# Review of a nanobody designed against prophage PssSM-03

The target is a protein from the Gammaproteobacteria prophage PssSM-03.

Target sequence: MSTVFDMDLFLTGVLTGSHTTRQRHLRQAKAIQTAIAERWQRDNPWTWQRKHLSWFLNHHLNQHTQSTRYYYLLTMQLLTRRLGKSWQFNL

Starting nanobody, numbered sequentially along the chain: QWQLVESGGGLVQAGGSLRLSCTASGFISRILYMGWYRQTAGNEREWVAFIDIRGRTYYADSVKGRFTISRDNAKNTVYLQMNSLKPEDTAVYYCAATVRLRLGFSWGQGTPVTVSS

Structure prediction before any mutation:
Amino acid sequence: MSTVFDMDLFLTGVLTGSHTTRQRHLRQAKAIQTAIAERWQRDNPWTWQRKHLSWFLNHHLNQHTQSTRYYYLLTMQLLTRRLGKSWQFNL
Amino acid sequence: QWQLVESGGGLVQAGGSLRLSCTASGFISRILYMGWYRQTAGNEREWVAFIDIRGRTYYADSVKGRFTISRDNAKNTVYLQMNSLKPEDTAVYYCAATVRLRLGFSWGQGTPVTVSS
Repeated sequence: MSTVFDMDLFLTGVLTGSHTTRQRHLRQAKAIQTAIAERWQRDNPWTWQRKHLSWFLNHHLNQHTQSTRYYYLLTMQLLTRRLGKSWQFNL
Repeated sequence: QWQLVESGGGLVQAGGSLRLSCTASGFISRILYMGWYRQTAGNEREWVAFIDIRGRTYYADSVKGRFTISRDNAKNTVYLQMNSLKPEDTAVYYCAATVRLRLGFSWGQGTPVTVSS
């Protein structure tokens, strides 16, 4: 089994806030990675498109609370900035 | 601060090969990802390949098996060996790098590659 794309390295220098907040972002980024890899076979964020993140927020998380989806949206914004994109997402 | 300088582009027949080079000057030890994007007219830049700070390589699906990225740390240079070139590989190829403390990319000036049929 090949190794999964290293999200810790990918997010080096990107995460902000308290230590606890940074750990939540990393955990959520890995959850996003897993979901996109399972649905689209793309574990490498450099290959992601807006539709992959939009699907995660609006389809994969559709049965979750608004609060949970909001915290994931914050993590998606950090991912989008690392990717050099200006994607916008709605809850 | 620091610069990325590409070379090696040009005109080649389909099925042929080219080797692109990108040399980073300045503070290179903080580069997390270095590699290549390409751009055709009217389109967004497309990611092609990266090599990370630990030497792991990553490729877009469209180039896997045909392109190989490598690094020469002694020369602070990253290479993209492009084999089995196709007309759809025609683009301006940009060297790109991200560093630990920045969210964006540093970009080279671009080197045109034309693959004729």

All structures and binding effects described here are computed predictions, not experimental measurements.

## Design 1: R100→S

The binder's R100, in CDR3, rests against target T12. Compared with the starting design, R100→S is predicted to reduce affinity for the target sharply.

The variant has no reliable docked position, so its contacts are unknown. Serine probably cannot cover the surface that the long arginine side chain reaches, though the lost charge may also matter. R100 stays.

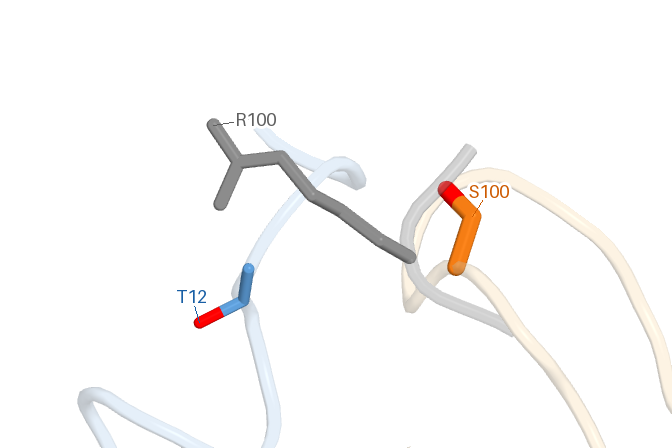
R100→S near target T12, overlaid on the earlier pose, with the old side chain in gray, the new one in orange and target residues in blue. These views use one predicted model apiece and draw its polar contacts as dashes; the discussion ignores those that don't recur across predictions.

## Design 2: R56→G

R56, in the binder's CDR2, only grazes target T3 and V4. The R56→G change leaves predicted affinity essentially unaltered.

Glycine makes no lasting contact with the target. Removing the whole side chain at so little cost suggests that this contact is peripheral. The mutation is not carried forward.

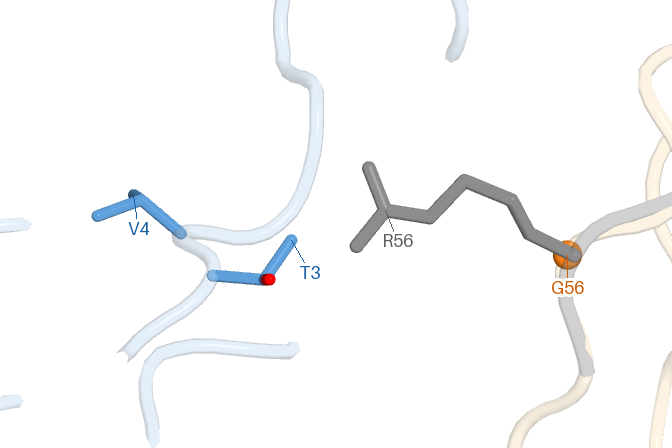
R56→G beside target T3 and V4.

## Design 3: R56→W + F105→D

Binder R56 brushes target T3 and V4, while F105 in CDR3 lies against target W46 and G84. One would expect the R56→W + F105→D variant to bind much more weakly than the starting design.

No dependable complex emerges. Aspartate is a plausible cause, since it puts a charge that needs water where an aromatic ring meets tryptophan. However, tolerance of glycine at position 56 does not imply room for tryptophan, so either mutation could contribute. Both are dropped.

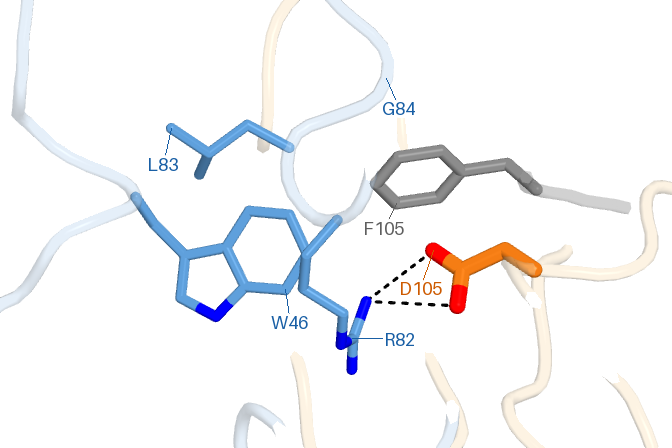
F105→D with target W46, R82, L83 and G84.

## Design 4: Y33→E + D52→I

The binder's Y33, in CDR1, nestles among target F5, L9, F10 and W46, and its D52, in CDR2, touches target L9. If we introduce Y33→E + D52→I, the prediction is far looser binding.

The variant cannot be placed with confidence. Isoleucine should be chemically compatible with a neighbouring leucine, so suspicion falls on the glutamate, which replaces a ring with a charge in a hydrophobic patch. The pair does not separate the two effects, and neither mutation is kept.

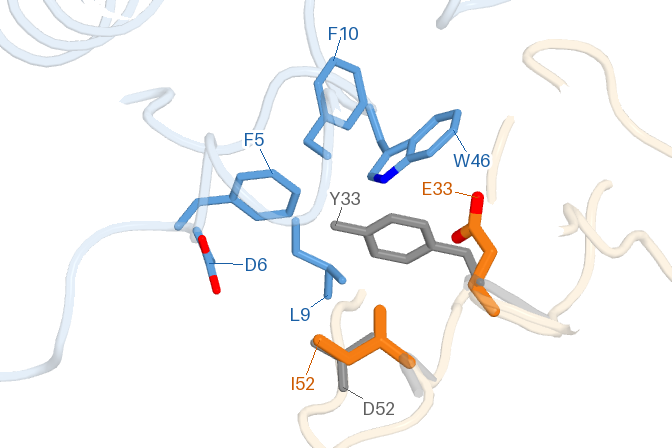
Y33→E + D52→I, superimposed on the earlier pose, with target F5, D6, L9, F10 and W46.

## Design 5: Y58→R

Y58, in the binder's CDR2, leans on target F5. After Y58→R, the binder is expected to bind much more loosely than the starting design.

Its position on the target becomes uncertain. Tyrosine offers phenylalanine a broad, rigid face, which a flexible, charged arginine probably cannot reproduce. This single mutation marks position 58 as sensitive, and Y58 is retained.

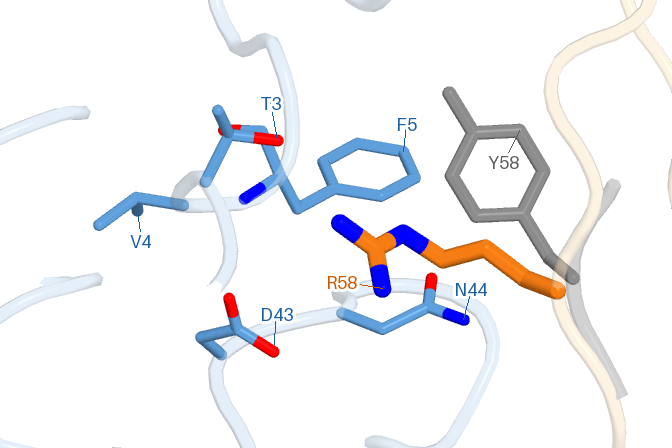
Y58→R, laid onto the earlier pose, with target T3, V4, F5, D43 and N44.

## Design 6: L32→T + Y58→L

Binder L32, in CDR1, contacts target T12, and binder Y58 contacts target F5. Compared with the starting design, L32→T + Y58→L is predicted to reduce affinity greatly.

There is no trustworthy pose to inspect. Leucine keeps position 58 hydrophobic, so the result, taken with Y58→R, fits a need for an aromatic ring. The shorter, more polar threonine at position 32 could also account for the loss. The starting design remains the best design so far.

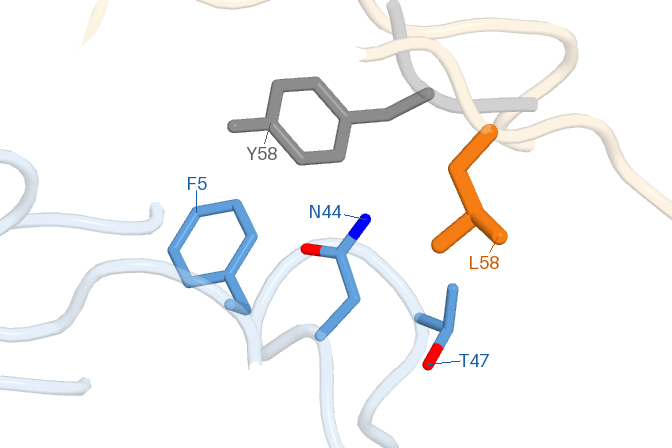
Y58→L with target F5, N44 and T47.

## Design 7: V99→L

V99, in the binder's CDR3, makes only glancing contact with target R82. Within the binder, the V99→L change increases predicted affinity for the target.

L99 forms a backbone hydrogen bond to target R82. A leucine side chain cannot make such a bond, so its effect is probably indirect: without valine's branching next to the main chain, the loop may settle into a more suitable shape. V99→L is carried forward.

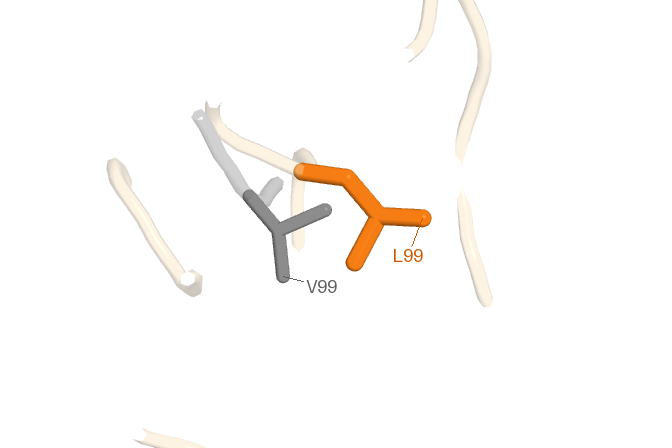
V99→L, with no target residue near enough to be drawn.

## Design 8: L32→P

In the best design so far, binder L32 sits against target L9 and T12. One would expect the L32→P variant to bind the target far more weakly.

No convincing bound arrangement is found. Proline shortens the hydrophobic reach, removes a backbone NH and restricts the chain right beside binder Y33. Lost packing and a distorted CDR1 are both reasonable explanations. L32 stays.

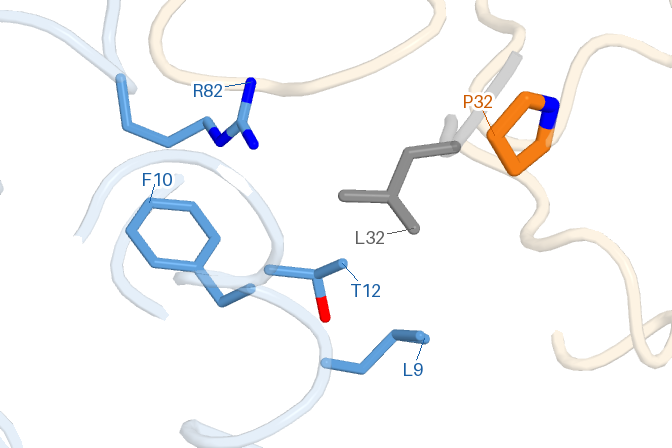
L32→P, overlaid on the earlier pose, with target L9, F10, T12 and R82.

## Design 9: L32→M + I53→K

Binder L32 touches target L9 and T12, and I53 in CDR2 meets that same L9. If we introduce L32→M + I53→K, what we see in the prediction is much looser binding.

The new contacts cannot be assigned reliably. Methionine is a fairly conservative replacement, whereas lysine brings a charge to a nonpolar contact. That makes I53→K the likelier cause, although it is not tested alone. Both mutations are set aside.

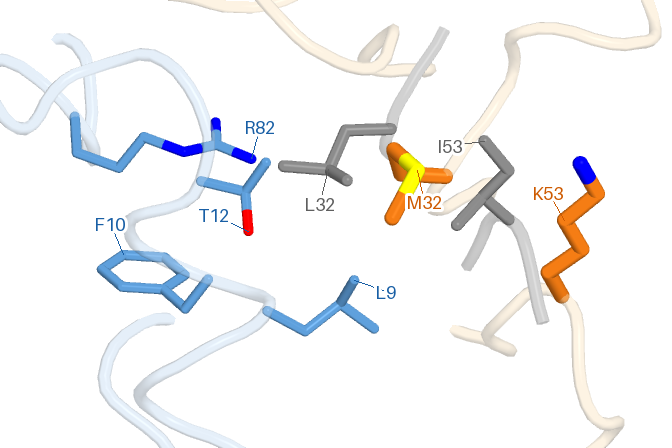
L32→M + I53→K with target L9, F10, T12 and R82.

## Design 10: F105→P

The binder's F105 now lies against target W46, L83 and G84. After F105→P, the binder is predicted to bind more tightly than the best design so far.

P105 keeps only the contact with target G84, but the binder's framework gains hydrogen bonds. Its Y37 bonds to the backbone of target L83, its E44 bonds to target W87, and its R45 makes a backbone hydrogen bond to target K85. A compact, rigid proline may let this stretch of the target draw closer to the framework. The aromatic ring is evidently dispensable, so any harm from F105→D more likely comes from the aspartate itself. F105→P joins V99→L.

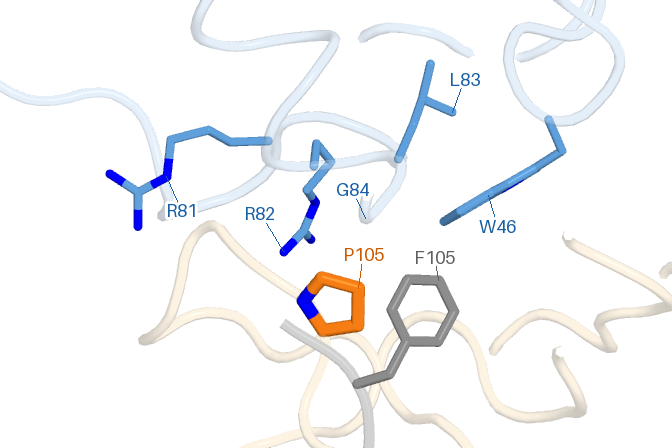
F105→P with target W46, R81, R82, L83 and G84.

## Design 11: L32→W + P105→S

Binder L32 rests on target T12, and binder P105 on target G84. Compared with the best design so far, L32→W + P105→S is predicted to lower affinity substantially.

The complex is too uncertain to interpret. Tryptophan may crowd the space beside CDR1, and serine may release a CDR3 shape that proline holds. Their effects cannot be told apart, and neither is adopted.

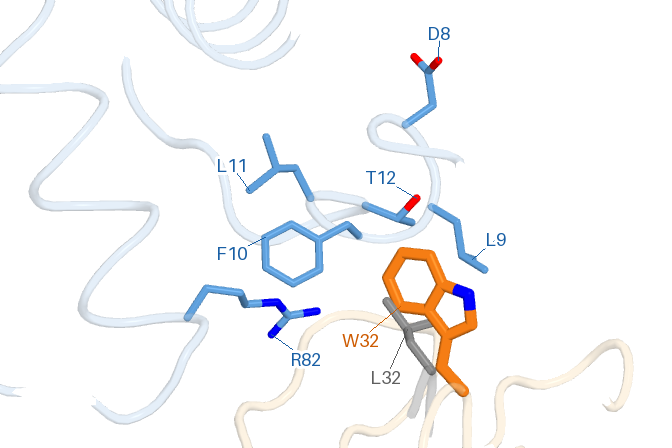
L32→W, superimposed on the earlier pose, with target D8, L9, F10, L11, T12 and R82.

## Design 12: R100→H + L103→Y

In the binder's CDR3, R100 contacts target T12, while L103 fits among target V14, L78, R81 and R82 and makes a backbone hydrogen bond to that R82. The R100→H + L103→Y change markedly decreases the binder's computed affinity.

No well-defined pose results. Leucine appears to suit a recess formed by aliphatic residues and arginine stems, where tyrosine may be too large. Histidine, like serine before it, lacks arginine's reach and dependable charge, so it too may contribute. R100 and L103 remain.

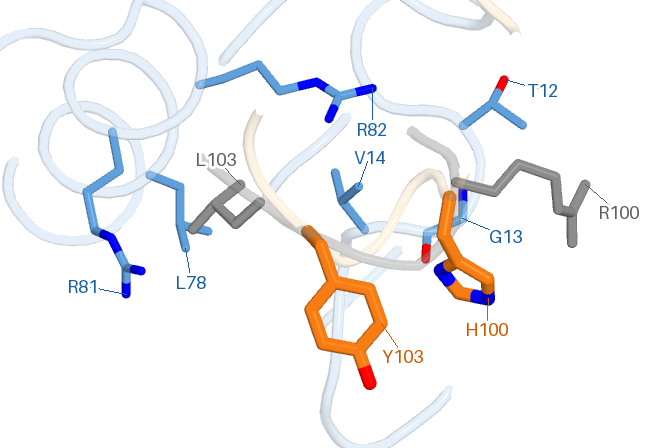
R100→H + L103→Y, laid onto the earlier pose, with target T12, G13, V14, L78, R81 and R82.

## Design 13: I28→T + R30→S

Neither I28 nor R30, both in the binder's CDR1, touches the target consistently. The I28→T + R30→S variant is expected to bind more tightly than the best design so far.

The new residues make no steady contact either, but in CDR3 binder T98 now meets target R82 and binder L101 meets target G13. Small polar side chains in CDR1 might shift how the neighbouring loops sit, though contacts at the mutated sites do not explain the gain. Both mutations are carried forward, with the credit undivided.

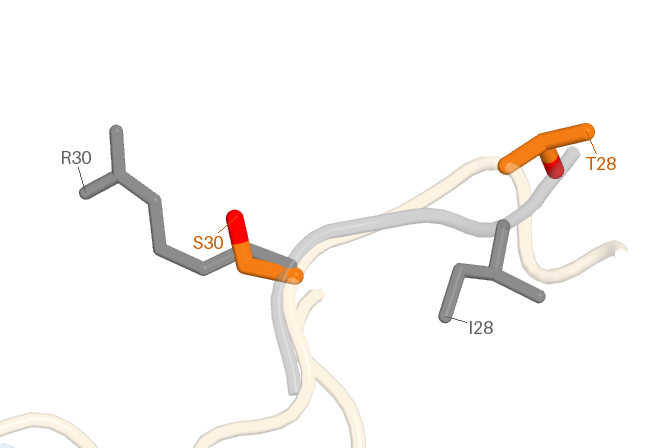
I28→T + R30→S, with no target residue close enough to appear.

## Design 14: D52→W + L103→Q

Binder D52 lies against target L9. Binder L103 sits among target V14, L78, R81 and R82, with its backbone hydrogen bond to the last of these. If we introduce D52→W + L103→Q, the modelled binding is far looser.

The variant finds no reliable placement. Glutamine puts a polar amide where leucine makes nonpolar contact, and tryptophan may be too bulky at position 52. Either could be responsible, and both are discarded.

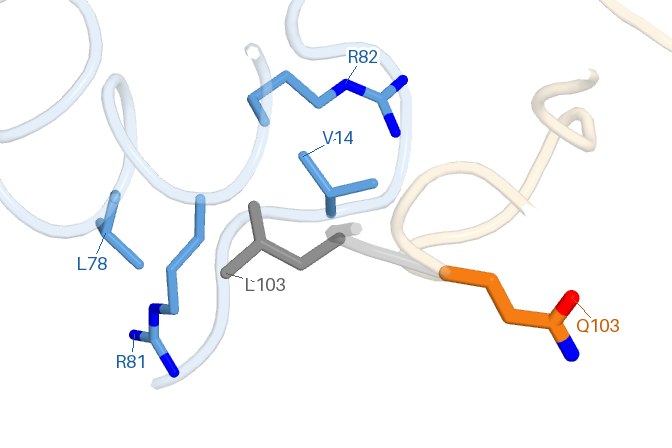
L103→Q, overlaid on the earlier pose, with target V14, L78, R81 and R82.

## Design 15: Y33→R

The ring of binder Y33 contacts target F5, L9, F10 and W46. After Y33→R, the binder is predicted to bind much more loosely than the best design so far.

Its bound geometry is unresolved. Arginine can stack on aromatic rings, but here it probably cannot match tyrosine's fit or repay the cost of burying a charge. This mutation isolates position 33 and, with the earlier glutamate variant, suggests that the patch disfavors charge of either sign. Y33 is kept.

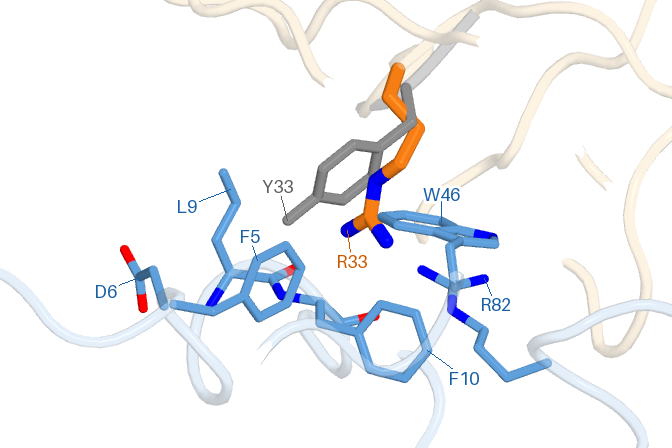
Y33→R, superimposed on the earlier pose, with target F5, D6, L9, F10, W46 and R82.

## Design 16: D52→S + T98→A

Binder D52 touches target L9, and T98 in CDR3 touches target R82. Compared with the best design so far, D52→S + T98→A is predicted to enhance affinity for the target.

S52 only skims target L9, A98 settles against target W46, and binder E44 gains packing against target K85. Serine may help by removing a charge beside leucine without the bulk of the isoleucine or tryptophan tried earlier. Alanine may fit more closely against the target's tryptophan. Neither is tested alone, and both are kept.

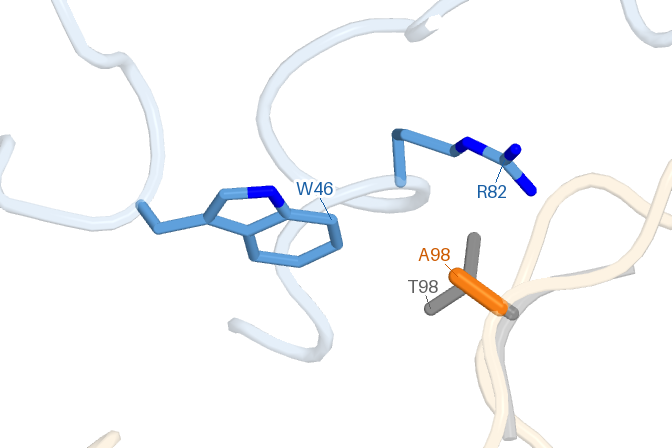
T98→A with target W46 and R82.

## The final design

Design 16 is the best overall, and its predicted binding is far stronger than that of the starting nanobody. It carries I28→T + R30→S + D52→S + T98→A + V99→L + F105→P, and its interface is modelled with confidence.

Final sequence: QWQLVESGGGLVQAGGSLRLSCTASGFTSSILYMGWYRQTAGNEREWVAFISIRGRTYYADSVKGRFTISRDNAKNTVYLQMNSLKPEDTAVYYCAAALRLRLGPSWGQGTPVTVSS

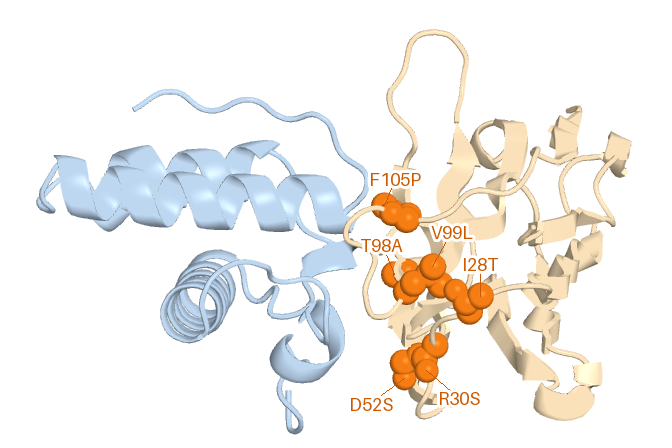
The whole final complex, with the target in pale blue, the binder in pale orange and the side chains that differ from the start as orange spheres.

## What this target wants from a binder

The predictions favor aromatic and aliphatic cover over target F5, L9, F10 and W46. Binder Y33 and Y58 have the clearest support as aromatic anchors, with L32 and I53 supplying aliphatic contact near target L9. Binder W47 and F50 also meet target W46, though neither is varied.

In the binder's CDR3, they favor a long arginine at 100 against target T12 and a leucine at 103 among target V14, L78, R81 and R82, although the evidence for 103 comes only from paired mutations. Binder L99, R102 and L103 make backbone hydrogen bonds to target R82, so loop shape probably matters. Leucine at 99 and proline at 105 each improve predicted binding as single mutations, and with the proline, framework Y37, E44 and R45 hydrogen-bond to the target from L83 to W87.

Small residues are favored as pairs at binder positions 52 and 98, and at 28 and 30, while position 56 can do without its side chain. The final model also has salt bridges from binder R54 to target D6 and from binder D61 to target R42, whose value is untested.

The predictions argue most directly against arginine at binder position 33 or 58, proline at 32 and serine at 100. Less certainly, they discourage charge at 53 or 105, bulk at 32 or 52, and larger or polar replacements at 103.